Q: What is the target, and where does the binder sit?

A: It is adenylyl-sulfate kinase from Gammaproteobacteria. The site is a hydrophobic patch on its helices, bordered by a strand and polar loops.

Q: The target sequence is MIGFETMQNKTPVLWFTGLSGAGKSTLSQAVYKKLRHAGFQVTIIDGDILRQGLCKDLGFTKIDRSENIRRAGEVAKLFADAGIVALAAFMSPTESDRNLVRGLVGTERFVEIYCKCSFDVCESRDVKGLYKKARSGQLKNFVGLDESYEEPTNPEVTIDTDLLGIEESTALIMNFLKTRML

The starting three-helix minibinder is RHSRDLFDRLIETLLMIARENGMDETAIMRLMRRLARAFEGIGIDFEEFRERVKRARSKVDRWFRKRR

Predicted structure:
């Protein structure tokens, strides 16, 4: 007989990956609202909160970015193990870092959502001014300019944010979750 | 000592995330119970854990009062 804790261990982690400006935050917040309205316990793991607390000691080197992702994955796992759907929106540019988190969470619970957007479109959006700062040299090691983004090879969901609006994108994610959470 | 700082930051971070997301007290209690078990495994007893949580709650309350 599957016990109560075994059923709670099926709570997913939704991991949004993609370039800066690809729509990770917009999509994660839209999915958050849909899940809350459906009655789920759900949380967004805010990267700025991590950087002000748990990850206060980390900078933006390649090694520090990898450790930041690892710690975010452990936090996501803690929420999911407690029956709280965890939404994490991080560029997480390397396949190895994303696979490490997949291993921590468990393949059946880890939902990798690739927010696919061409570099040119992401740069034209430049919502936070990060591309401008990187072009001027104010930011070093900027993914997409100075360092590569490794496209996911087997994401659970791919969203072409170049092509799809927020409602369509959210619906695709919610439809996938119905297959995983039922 | 280094581990102690990291655990305090973890507790604070979890409480900040929980508050930011409007998490109900039952869910927060489940989260804290799981964390307490992990801390016990590294030699932090339940009484010390509870004191760390009390401090973290106070610090998080101040953090949210400053935020705009």
């Amino acid at each position: 007989m599957i016990g109560f804790e075994t059923m709670q261990n099926k709570t997913p982690v939704l991991w949004f990956t993609g370039l800066s400006g690809a729509g990770k935050s917009t999509l994660s917040q839209a999915v958050y609202k849909k899940l809350r309205h459906a009655g789920f316990q759900v949380t967004i793991i805010d990267g700025d909160i991590l950087r002000q607390g748990l990850c206060k000691d980390l900078g933006f080197t390649k090694i520090d970015r990898s450790e930041n992702i690892r710690r975010a994955g452990e936090v996501a796992k803690l929420f999911a193990d407690a029956g709280i759907v965890a939404l994490a929106a991080f560029m997480s540019p390397t396949e190895s870092d994303r696979n490490l988190v997949r291993g921590l969470v468990g393949t059946e619970r880890f939902v990798e959502i690739y927010c696919k957007c061409s570099f040119d479109v992401c740069e034209s959006r430049d919502v936070k001014g990060l591309y401008k700062k990187a072009r001027s040299g104010q930011l070093k090691n900027f993914v997409g300019l100075d360092e590569s983004y490794e496209e996911p090879t087997n994401p659970e969901v791919t969203i072409d944010t170049d092509l799809l609006g927020i409602e369509e994108s959210t619906a695709l994610i919610m439809n996938f979750l119905k297959t995983r959470m039922l | 000592r280094h581990s102690r700082d990291l655990f305090d930051r973890l507790i604070e971070t979890l409480l900040m995330i929980a508050r930011e997301n409007g998490m109900d007290e039952t869910a927060i209690m489940r989260l804290m119970r799981r964390l307490a078990r992990a801390f016990e495994g590294i030699g932090i007893d339940f009484e010390e854990f509870r004191e760390r949580v009390k401090r973290a709650r106070s610090k998080v309350d101040r953090w949210f009062r400053k935020r705009r």

How are changes judged?

A: Each design is compared with the incumbent, the best so far. All structures and binding effects are computed, and would need confirming by experiment.

Q: What about lysine in place of Arg34 and tyrosine in place of Trp63?

A: The pair is predicted to be harmless, and the start remains the incumbent. Hydrogen bonds to the target's Asp81 backbone and Gln52 disappear, suggesting neither is essential.

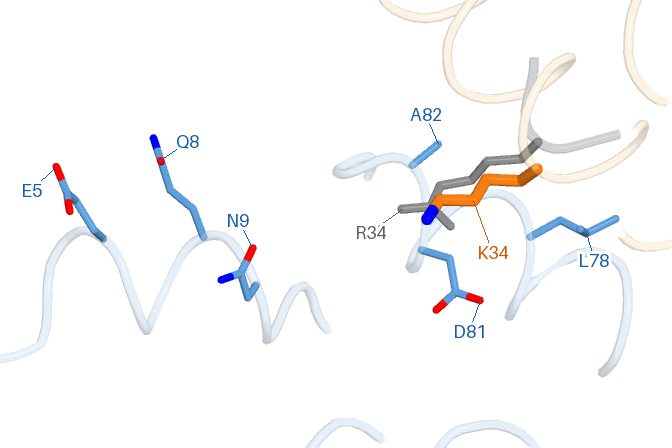
Lysine (orange) in place of Arg34 (gray), with target residues including Asp81 and Ala82 in blue. These views use one predicted model apiece and draw its polar contacts as dashes; only those that persist from model to model count as bonds in the text.

Q: Valine in place of Leu14 and glycine in place of Leu31?

A: That design ranks far lower. Valine still reaches the target's Phe79, but glycine gives up most of leucine's packing on target Leu78, Phe79 and Ala82. It may also loosen the binder's second helix.

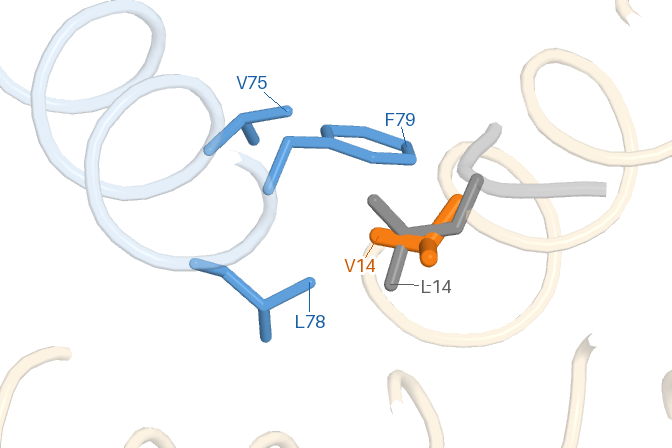
Valine in place of Leu14, near target Val75, Leu78 and Phe79.

Q: How about glutamine in place of Met23 and arginine in place of Ala27?

A: They are expected to reduce affinity greatly. Arginine keeps alanine's partners, while glutamine, in a binder loop, trades contact with target Phe79 for hydrogen bonds to the strand. A polar amide may suit this greasy spot poorly.

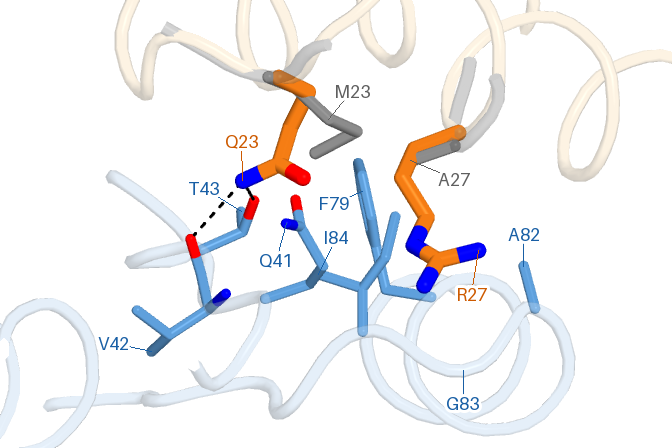
Glutamine in place of Met23 and arginine in place of Ala27, near target Gln41, Thr43 and Ile84.

Q: Phenylalanine in place of both Leu14 and Asn21?

A: This is a poorer predicted binder. The ring at 14 adds contact with target Val75 and Leu78, but the ring at 21 cannot make asparagine's hydrogen bonds to target Thr43 and the Ile44 backbone.

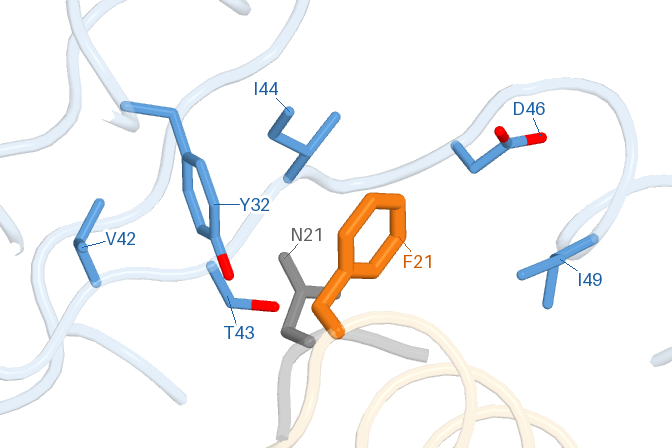
Phenylalanine in place of Asn21, near target Tyr32, Ile44 and Asp46.

Q: And lysine in place of Asn21, with threonine in place of Trp63?

A: Together they are predicted to diminish binding sharply. Lysine rests against target Tyr32 and Ile44 without hydrogen bonding to the strand, and threonine loses hold of target Gln52.

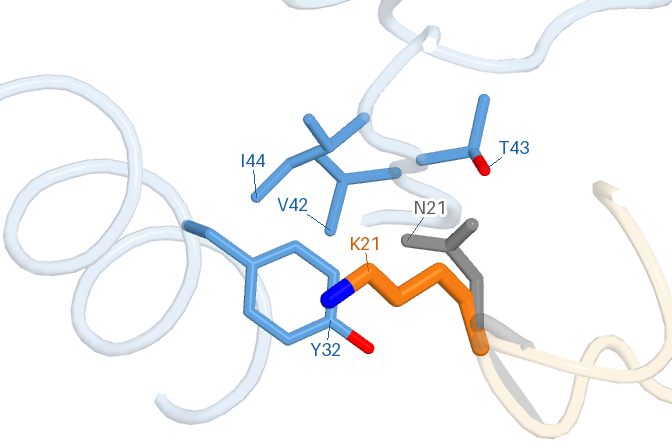
Lysine in place of Asn21, beside target Tyr32, Thr43 and Ile44.

Q: Leucine in place of Asn21 and histidine in place of Arg34?

A: The design ranks far lower. Its placement is too uncertain for contacts to explain why, though leucine lacks the amide that bonded to the target's strand.

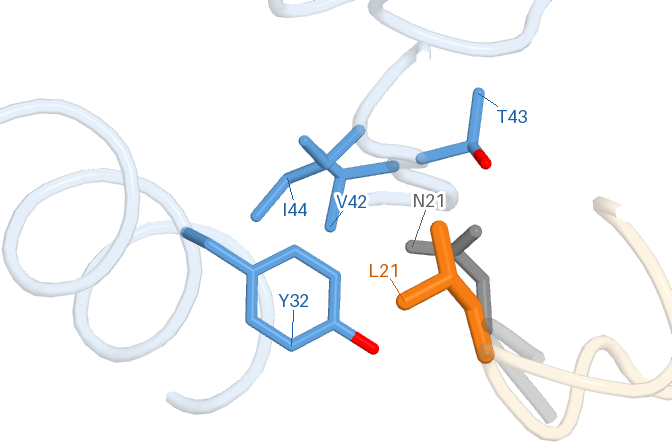
Leucine in place of Asn21, near target Tyr32, Thr43 and Ile44.

Q: What happens with phenylalanine in place of Leu14 and lysine in place of Arg34?

A: They give a much poorer predicted binder. Lysine loses the hydrogen bond to target Asp81. The ring reaches target Leu78, while binder Leu31 loses that residue and target Ala82. Crowding is plausible, though neither change is tested alone.

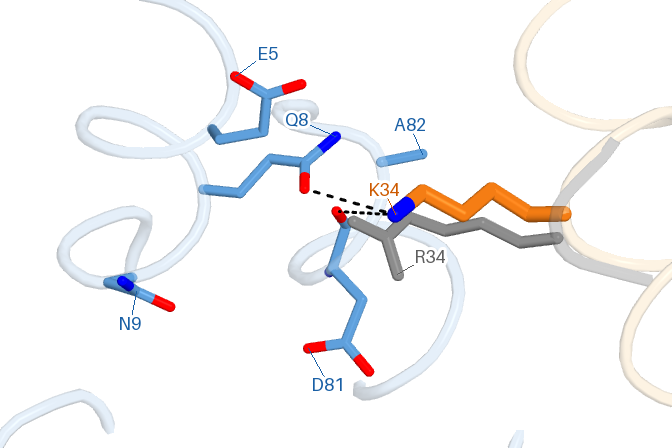
Lysine in place of Arg34, near target Gln8, Asp81 and Ala82.

Q: Glutamine in place of Arg9 and phenylalanine in place of Leu31?

A: Expected affinity is about unchanged. Glutamine gives up a salt bridge to target Asp57 but avoids the like charge of target Arg71. Phenylalanine covers target Phe79, Ala82 and Ile84, keeping that contact hydrophobic.

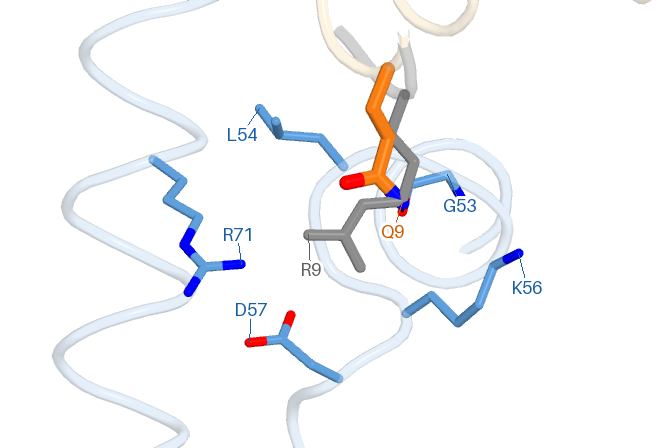
Glutamine in place of Arg9, near target Leu54, Asp57 and Arg71.

Q: What about glutamine in place of Leu10 and glutamate in place of Leu31?

A: These are predicted to be very harmful. No reliable placement emerges, but the leucines covered the target's Leu54, Leu78 and Phe79, where burying polar or charged groups is probably costly.

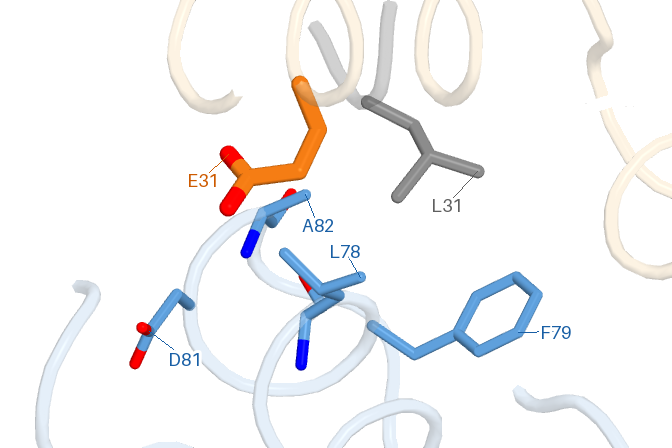
Glutamate in place of Leu31, laid onto the earlier design's pose near target Leu78, Phe79 and Ala82.

Q: Serine in place of Asp24 and tyrosine in place of Trp63?

A: This ranks about level with the start, which is still the incumbent. Serine only grazes target Gln41 and tyrosine only brushes target Gln52, so the original hydrogen bonds there seem dispensable.

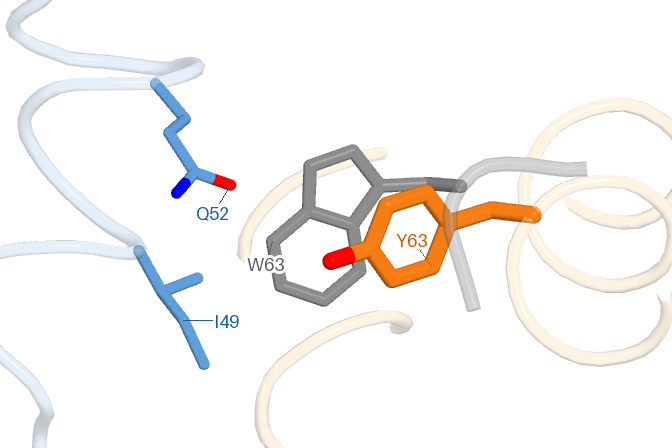
Tyrosine in place of Trp63, near target Ile49 and Gln52.

Q: Leucine in place of both Arg9 and Ile17?

A: That is a better predicted binder, and it becomes the incumbent. Binder Leu9 keeps the packing on target Gly53 and Lys56, shedding both the salt bridge and the likely repulsion. Binder Leu17 retains target Ile49 and Phe79 and adds Ile45 and Asp46, perhaps because its branching fits better. Either change could be responsible.

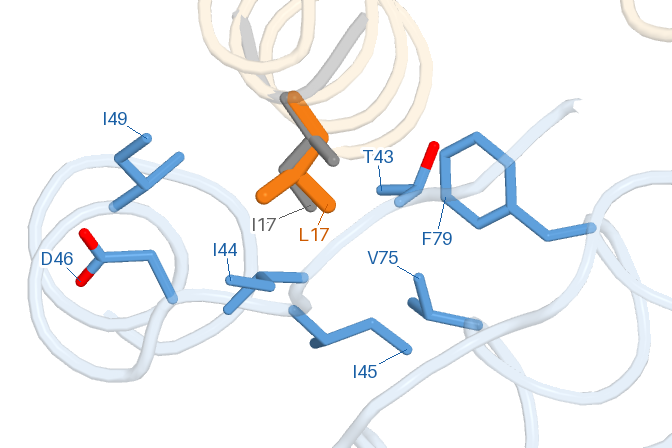
Leucine in place of Ile17, among target Ile45, Asp46, Ile49 and Phe79.

Q: From there, methionine in place of Leu6 and valine in place of Met23?

A: They are predicted to boost binding greatly, and both join the incumbent. Methionine settles against target Leu54, which leucine scarcely reached. Valine keeps target Ile84 but leaves Phe79, while binder Asp24 and Leu35 gain packing on target Gln41 and Leu78, respectively. Longer reach at 6 and a compact loop residue may seat the binder better, but their shares cannot be separated.

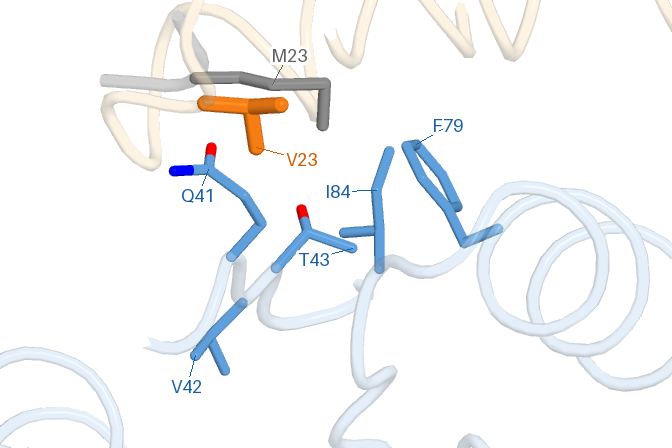
Valine in place of Met23, near target Gln41, Phe79 and Ile84.

Q: Serine in place of Asn21 and lysine in place of Arg34?

A: The combination is predicted to be harmless, leaving the incumbent as it is. Unlike phenylalanine or lysine at 21, serine preserves the hydrogen bonds to target Thr43 and the Ile44 backbone, which may explain the tolerance. Lysine at 34 still lies against target Asp81 and Ala82.

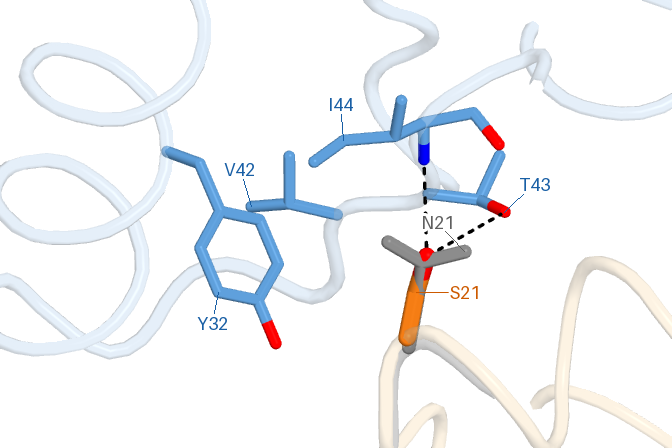
Serine in place of Asn21, beside target Tyr32, Thr43 and Ile44.

Q: How about lysine in place of Glu20 and serine in place of Asp24?

A: Predicted binding hardly moves, so neither is kept. Lysine adds a salt bridge to target Asp46, while serine retains only the backbone hydrogen bond to target Gln41.

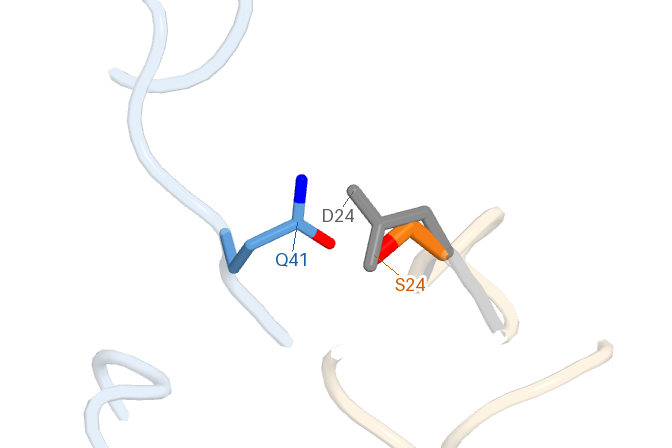
Serine in place of Asp24, beside target Gln41.

Q: Lysine in place of both Glu20 and Arg34?

A: It ranks about the same, and the incumbent stays. The bridge to target Asp46 forms again, while arginine's hydrogen bonds to target Gln8 and Asp81 vanish. These effects may cancel, or each may be small.

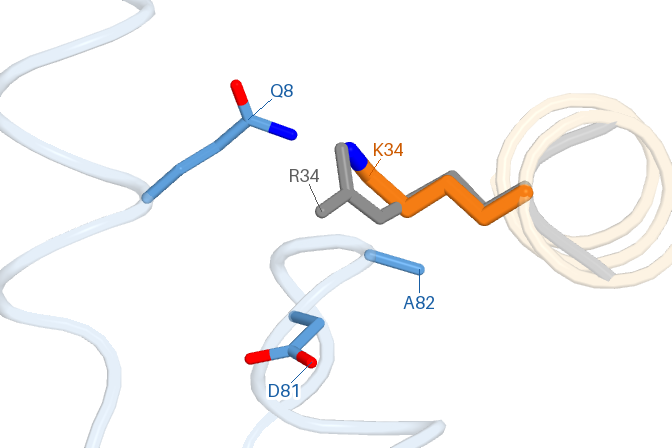
Lysine in place of Arg34, beside target Gln8, Asp81 and Ala82.

Q: Valine in place of Leu9 and phenylalanine in place of Leu14?

A: This is expected to reduce affinity. Valine exchanges target Lys56 for Leu54. The ring gains target Val75, but binder Leu10 and Thr13 lose target Leu78 and Leu50, respectively, again hinting that bulk at 14 displaces neighbours.

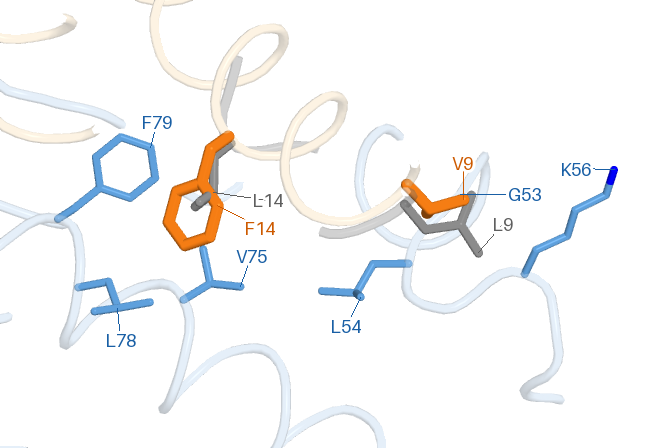
Valine in place of Leu9 and phenylalanine in place of Leu14, near target Gly53, Leu54, Val75 and Phe79.

Q: Which design is best overall?

A: The one with methionine in place of Leu6, leucine in place of Arg9 and Ile17, and valine in place of Met23. It is a far better predicted binder than the start, with a confidently modelled interface. Its sequence is RHSRDMFDLLIETLLMLARENGVDETAIMRLMRRLARAFEGIGIDFEEFRERVKRARSKVDRWFRKRR

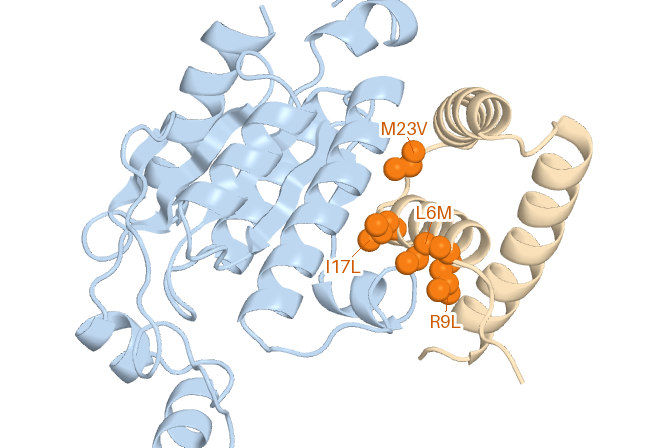
The final complex, with the target pale blue, the binder pale orange and side chains that differ from the start as orange spheres.

Q: What does this target want from a binder?

A: The predictions favor a continuous hydrophobic face. The binder's Met6, Leu10 and Thr13 cover target Leu54, with binder Leu9 alongside. Binder Leu17 meets target Ile49 and Phe79, binder Leu14 and Leu31 cover target Leu78 and Phe79, and the loop's compact Val23 meets target Ile84. At binder position 21 they favor a small polar side chain, asparagine or serine, that hydrogen bonds to the target's strand. Binder positions 20, 24, 34 and 63 appear more forgiving.

Since the changes come in pairs, individual blame is an inference. Still, the predictions argue against phenylalanine at binder position 14, larger or nonpolar residues at 21, glutamine at 10 or 23, and glycine or glutamate at 31.